# Substitutions in a nanobody against glutaconyl-CoA decarboxylase subunit gamma

The target is glutaconyl-CoA decarboxylase subunit gamma from Clostridia, possibly just one domain of it.

Target sequence: MSVAVNAPMAGKLISVDVKVGDAVKKGDPVATVEAMKMLIKVFAPSDGTVASIDAEPNTNVDPAKAIITLG

Starting nanobody, numbered sequentially rather than by an antibody scheme: QVQLQESGGGLEQPGGSLRLSCATSGVISSNNIIGWYRQAPGKQRELVATFNDKDRYEYADFVEGRFTISRDNAKNTVYLQMNGLRPEDTAVYYCHAVFFPDEDGPYEVYWGQGTQVTVSS

A model of the two together, with the target as the first chain:
């Protein structure tokens, strides 16, 4: 069962703060998005292991696209 | 508990106008970002327009100056004025809000149910 981690709003992905294989807990910051000239942390919605990183830094992200997939 | 309710959608002709409303209820954080997204059939939901509590605005490139987002705080309502409508604007339009009770802490995300806008060809 995979879980997508999406941005809370449209913006630019600044960094992905975890790597494939990392264990994360619900509420851990896993990525940073810039929107409205604010840096917004993206939080893991559940416990899991990072299965893939689905977006590249310096690209546009939005609530419909996964940044990270947890396994 | 915050709720967002959209209204004002409908059928229009190319070049026509519609005004969408998003009524908010409940306790609203002063630090917020509120806006509109849309989803056309078979496409992903995409940003249309948004603003924050410090009057910074963003519009998607496809808006091309045709839409204006605004707020009436006395009515707790956010509007999207849509002028110069085109068939490709046909979509369900969703109100979207992100509230930041603490600047670096958890945020709250809310979506409305959506309102249909159809522009005939």
């Amino acid at each position: 069962m995979s879980v997508a981690v999406n941005a809370p709003m449209a913006g630019k992905l600044i960094s992905v703060d975890v790597k494939v294989g990392d264990a994360v807990k619900k509420g851990d910051p896993v990525a940073t998005v810039e929107a409205m000239k604010m840096l917004i942390k993206v939080f893991a919605p559940s416990d899991g292991t990072v299965a893939s990183i689905d977006a590249e830094p310096n690209t546009n992200v939005d609530p419909a696209k996964a940044i990270i997939t947890l396994g | 508990q915050v709720q967002l309710q959209e209204s004002g959608g409908g059928l229009e002709q190319p070049g026509g106008s519609l005004r969408l409303s998003c009524a908010t209820s409940g306790v609203i954080s002063s630090n917020n970002i509120i806006g509109w997204y849309r989803q056309a059939p078979g496409k992903q939901r995409e940003l249309v327009a948004t603003f924050n509590d410090k009057d910074r605005y963003e519009y998607a490139d496809f808006v091309e100056g045709r839409f204006t987002i605004s707020r009436d705080n006395a009515k707790n309502t956010v509007y999207l004025q849509m002028n110069g409508l085109r068939p490709e604007d046909t979509a369900v339009y969703y109100c979207h809000a992100v509230f930041f009770p603490d600047e670096d802490g958890p945020y709250e995300v809310y979506w409305g149910q959506g309102t249909q806008v159809t522009v005939s060809s």

All structures and binding changes here are computational predictions, not experimental observations.

## Trial 1: V98→I

Per the model, V98→I in CDR3 probably enhances recognition of the target. Valine lies against the target's M9, while isoleucine keeps that contact and also reaches P8. Nearby, the binder's Y107 gains a hydrogen bond to the backbone of target K41. The extra carbon plausibly fills out a hydrophobic contact while preserving the branched shape. This becomes the best design so far.

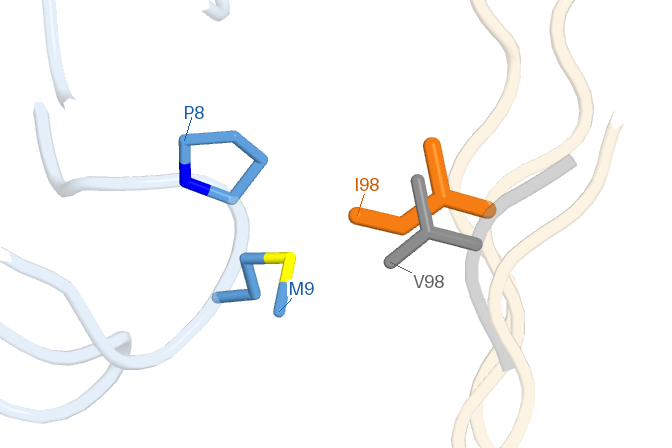
V98→I beside target P8 and M9, with the old side chain in gray, the new one in orange and target residues in blue. Dashes in these pictures mark polar contacts in a single prediction; only those that persist from model to model count as bonds in the text.

## Trial 2: G105→M

The predicted verdict on G105→M in CDR3 is reduced binding. Glycine only grazes the target's F43, and methionine finds no lasting partner, although the binder's P106 now rests against F43. The contacts don't explain the loss, but a long, greasy side chain with nowhere to bury itself may be a burden on the loop. G105 stays.

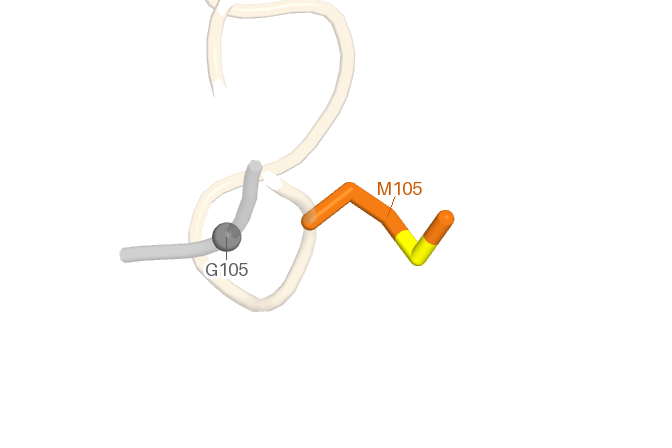
G105→M, with no target residue close enough to be drawn.

## Trial 3: I33→W/R56→Y

The I33→W/R56→Y variant is predicted to bind much less avidly than the best design so far. In CDR1, I33 touches both M9 and M36 of the target, whereas tryptophan keeps only M36. In CDR2, R56 lies along target M36 and K37, but the tyrosine here holds neither, and the binder's N52 loses M36 too.

A bulky indole might push CDR2 away from the target, though this trial alone cannot separate the two substitutions. The pair is dropped.

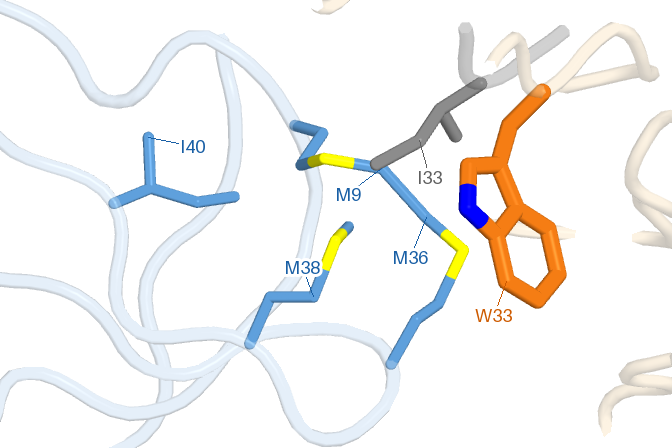
I33→W with target M9, M36, M38 and I40.

## Trial 4: Y107→H

The model suggests that Y107→H in CDR3 impairs recognition. Tyrosine spreads across target P8, I40, K41 and F43 and hydrogen-bonds to the K41 backbone. Histidine preserves that bond and the contacts with P8 and F43, but gives up the packing against I40 and K41. The smaller, more polar ring seems to cover this largely hydrophobic patch less well, so Y107 is kept.

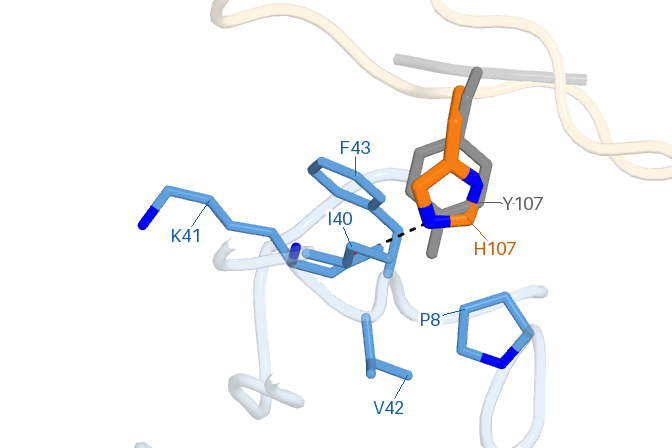
Y107→H with target P8, I40, K41, V42 and F43.

## Trial 5: R56→Y

For R56→Y alone, the computed verdict is improved binding. Arginine contacts target M36 and K37, but puts its positive charge close to that of K37. Tyrosine keeps both contacts with a neutral ring, which presumably relieves the repulsion while offering a broad face to the two side chains.

This also points to I33→W as the source of the trouble in trial 3. The design carrying I98 and Y56 is now the best so far.

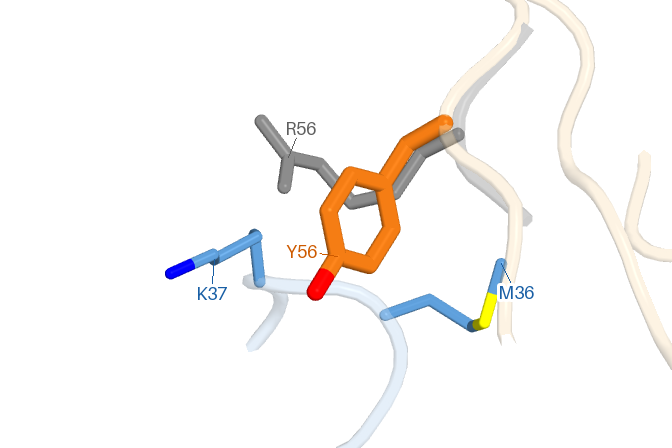
R56→Y with target M36 and K37.

## Trial 6: Y107→W

The Y107→W variant is expected to bind less avidly than the best design so far. Tryptophan retains target P8, K41 and F43, along with the hydrogen bond to the K41 backbone, but loses I40. Both a smaller and a larger ring have now lost I40 and done worse, which suggests that tyrosine's particular shape matters more than sheer area. Tyrosine stays.

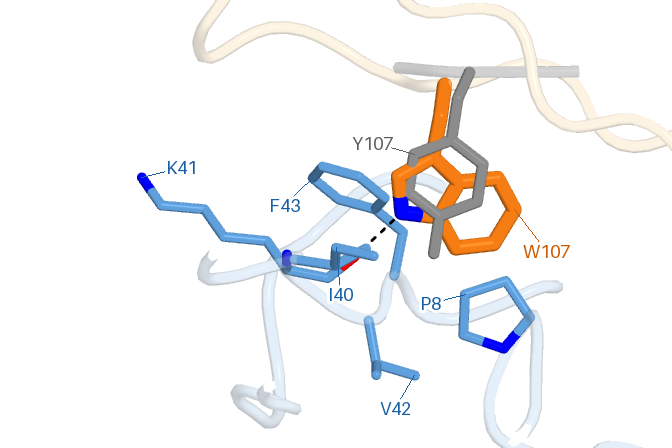
Y107→W with target P8, I40, K41, V42 and F43.

## Trial 7: G105→S/P106→L

Per the model, G105→S/P106→L probably leaves recognition intact. Neither glycine nor serine at binder position 105 engages the target consistently. At 106, leucine settles against target F43, which proline only brushes. That added hydrophobic contact brings no net gain, perhaps because it is peripheral or because the two substitutions offset each other. The pair is not carried forward.

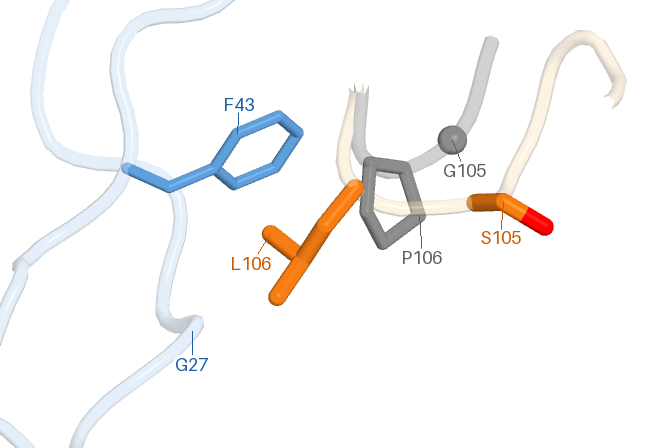
G105→S/P106→L with target G27 and F43.

## Trial 8: F51→L/Y56→I

The prediction for F51→L/Y56→I, both in CDR2, is reduced binding. Position 51 makes only glancing contact with target M36 as either residue. Isoleucine at 56 loses the tyrosine's hold on target K37 and scarcely reaches M36, although the binder's E58 now leans on that methionine.

Losing the ring's reach is a reasonable explanation, but F51→L could also affect how the loop is supported. Neither substitution is kept.

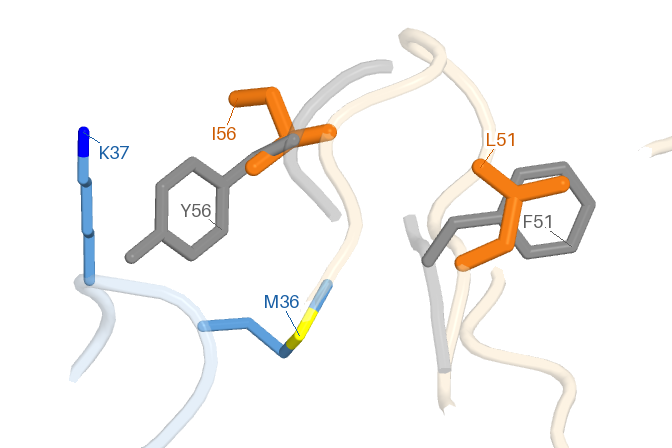
F51→L/Y56→I with target M36 and K37.

## Trial 9: E58→P

With E58→P in CDR2, the nanobody is predicted to bind less avidly than the best design so far. Proline makes fuller contact with target M36 than glutamate does, so the contacts don't account for the result. Proline restricts the backbone and removes its amide hydrogen, which may cost more than the packing returns. The substitution is discarded.

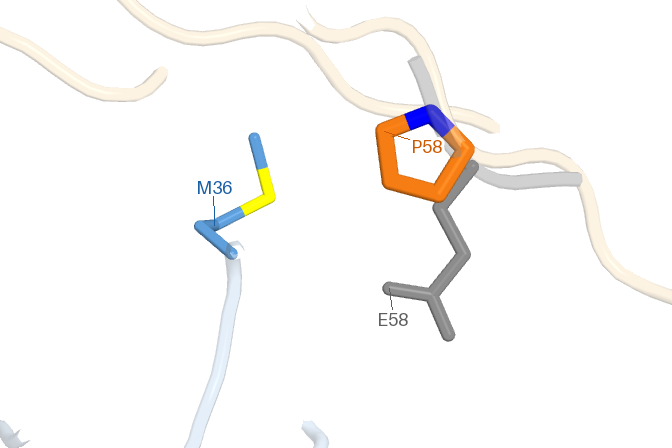
E58→P beside target M36.

## Trial 10: Y56→K

According to the model, Y56→K probably impairs recognition. Lysine touches target M36 and K37 just as tyrosine does, but brings a positive charge back beside K37. Arginine and lysine both trail tyrosine here despite reaching the same residues, which supports charge repulsion as the explanation. Y56 remains.

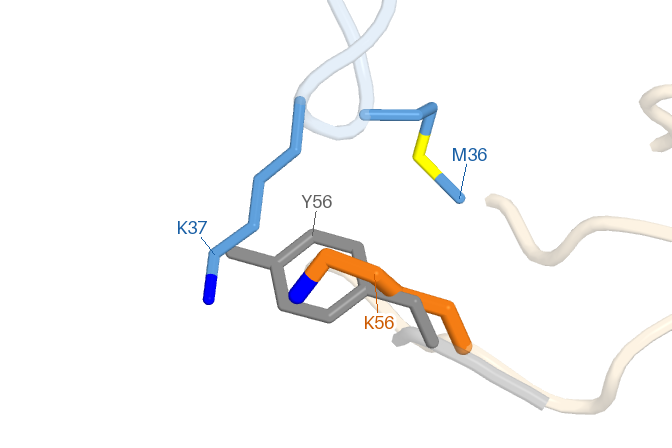
Y56→K with target M36 and K37.

## Trial 11: N52→R

The modelled verdict on N52→R in CDR2 is essentially unchanged binding. Asparagine rests against target M36. Arginine keeps that contact, hydrogen-bonds to the M36 backbone and extends to M38, while the binder's E58 also closes on M36.

The interface looks richer, but the cost of ordering and partly desolvating a long, charged side chain may cancel the benefit. N52 is retained.

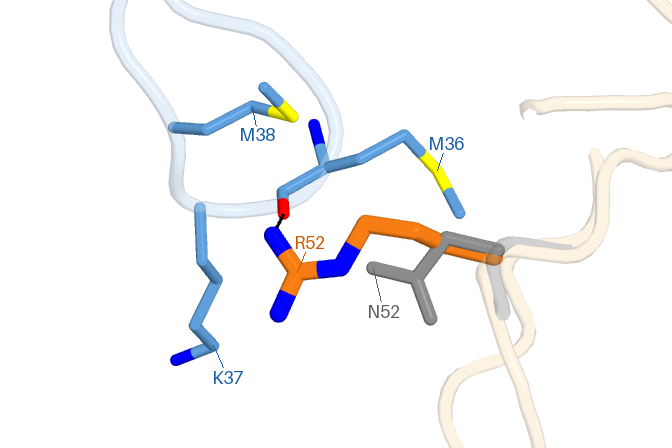
N52→R with target M36, K37 and M38.

## Trial 12: E58→K/P106→G

The E58→K/P106→G variant is predicted to bind more avidly than the best design so far. The contacts offer little explanation: lysine at 58 skims target M36 much as glutamate does, and glycine at 106 loses proline's faint contact with target F43.

The charge reversal could improve longer-range electrostatics, or glycine could let CDR3 relax. Neither substitution is tested alone, so the credit belongs to the pair. Both join I98 and Y56 in the best design so far.

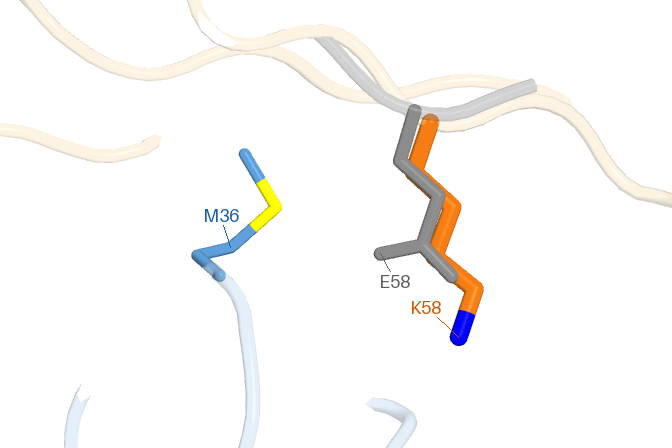
E58→K beside target M36.

## Trial 13: H96→R

The model indicates that H96→R in CDR3 severely impairs recognition. Histidine hydrogen-bonds to the backbone of target P8 and lies against M9, while arginine loses the bond and hardly meets either residue. The binder's framework suffers too: Y37 loses its hydrogen bond to the target's A10 backbone and its contact with P63, and Q44 comes away from target A64.

Binder I33 gains contact with target M38, and binder N52 and K58 gain interactions with M36, but these do not compensate. Arginine may be too long for the site, tilting the nanobody off its framework contacts. H96 is kept.

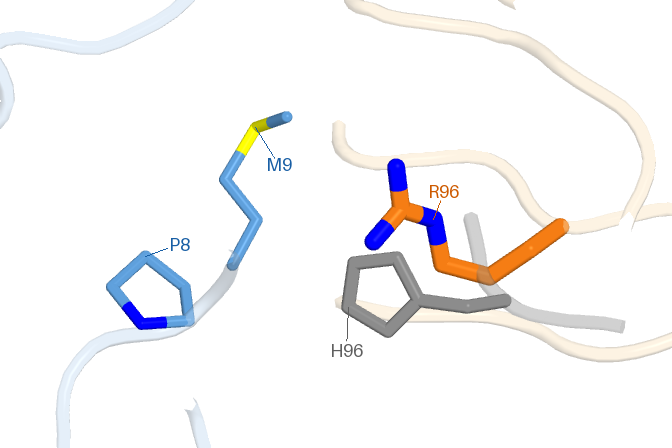
H96→R with target P8 and M9.

## Trial 14: I33→G/F51→V

The computed verdict on I33→G/F51→V is sharply reduced binding. Glycine gives up isoleucine's contact with target M9 and almost all of that with M36. Position 51 stays marginal to M36. In CDR3, Y107 loses its hydrogen bond to the target's K41 backbone, although V109 picks up target P8.

An empty space between the methionines is a plausible cause, but shrinking F51 may also unsettle the nanobody itself. Both substitutions are dropped.

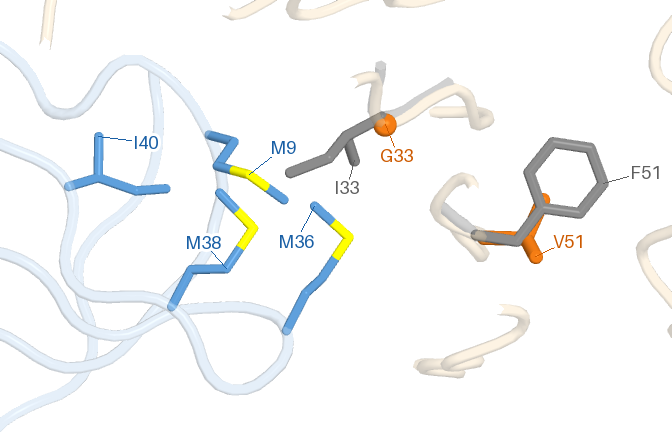
I33→G/F51→V with target M9, M36, M38 and I40.

## Trial 15: F100→V

The F100→V variant, altered in CDR3, is expected to bind far less avidly than the best design so far. Phenylalanine lies against target M38, whereas valine has no persistent contact with the target. A new hydrogen bond from the binder's N52 to the target's M36 backbone does not make up for it. Valine appears to lack the reach and surface of the ring, and F100 stays.

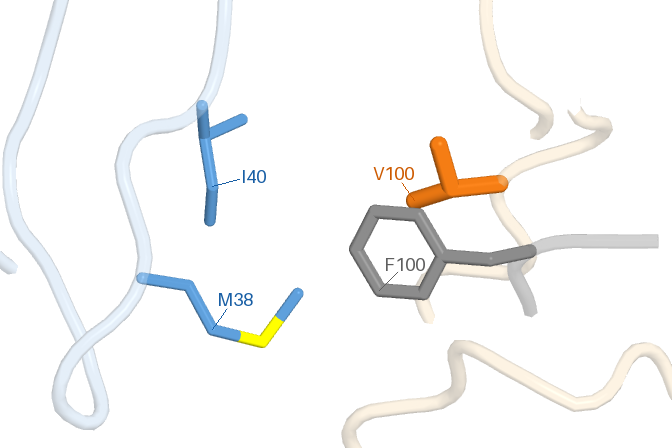
F100→V with target M38 and I40.

## Trial 16: F100→L

Per the model, F100→L probably weakens recognition a great deal. Leucine does reach target M38, as phenylalanine does, but the binder's Y107 loses its hydrogen bond to the backbone of target K41. Taken with valine, this suggests that a hydrophobic contact alone is insufficient. Aromatic rings pair well with methionine sulfur, and this ring may also help shape CDR3. Phenylalanine is retained.

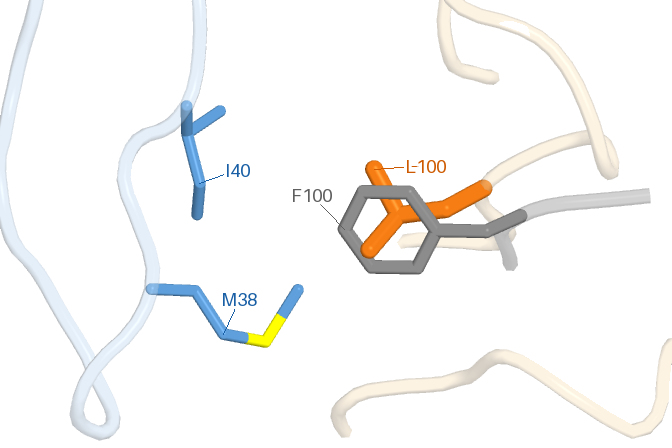
F100→L with target M38 and I40.

## The final design and what this target wants

The best design overall comes from trial 12 and carries R56→Y/E58→K/V98→I/P106→G. It is predicted to bind far better than the starting nanobody, though the modelled interface is only moderately certain.

Final sequence: QVQLQESGGGLEQPGGSLRLSCATSGVISSNNIIGWYRQAPGKQRELVATFNDKDYYKYADFVEGRFTISRDNAKNTVYLQMNGLRPEDTAVYYCHAIFFPDEDGGYEVYWGQGTQVTVSS

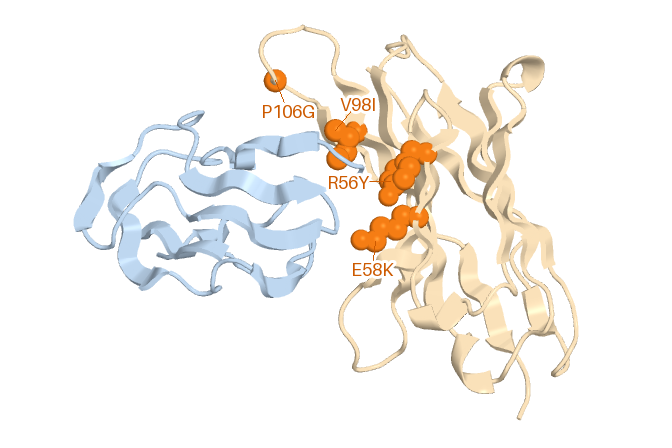
The final complex, with the target in pale blue, the binder in pale orange and the side chains that differ from the start as orange spheres.

The predictions favor well-fitted hydrophobic side chains around the target's M9, M36 and M38. On the binder, that means a medium-sized aliphatic residue at 33, with isoleucine spanning M9 and M36, another isoleucine at 98 covering P8 and M9, and phenylalanine at 100 against M38. Tyrosine is preferred at 56, beside target M36 and K37, and at 107, across target P8, I40 and F43.

The modelled hydrogen bonds go to the target's backbone: binder H96 to P8, Y107 to K41, and framework Y37 and Q44 to A10 and A64. The compact, polar H96 looks especially worth preserving. Binder L47 and W111 add packing against target A10 and P63 respectively, and T50 and N52 against M36. Away from the main contacts, K58 and G106 are favored as a pair.

The predictions argue against a positive charge at binder position 56, arginine at 96, aliphatic replacements at 100, histidine or tryptophan at 107, proline at 58 and methionine at 105. They also caution against making 33 much larger or smaller, though that evidence comes from paired substitutions. Extra contacts at 52, 58 or 106 bring no predicted gain in themselves, so the model favors keeping the fit of the central side chains over simply touching more of the target.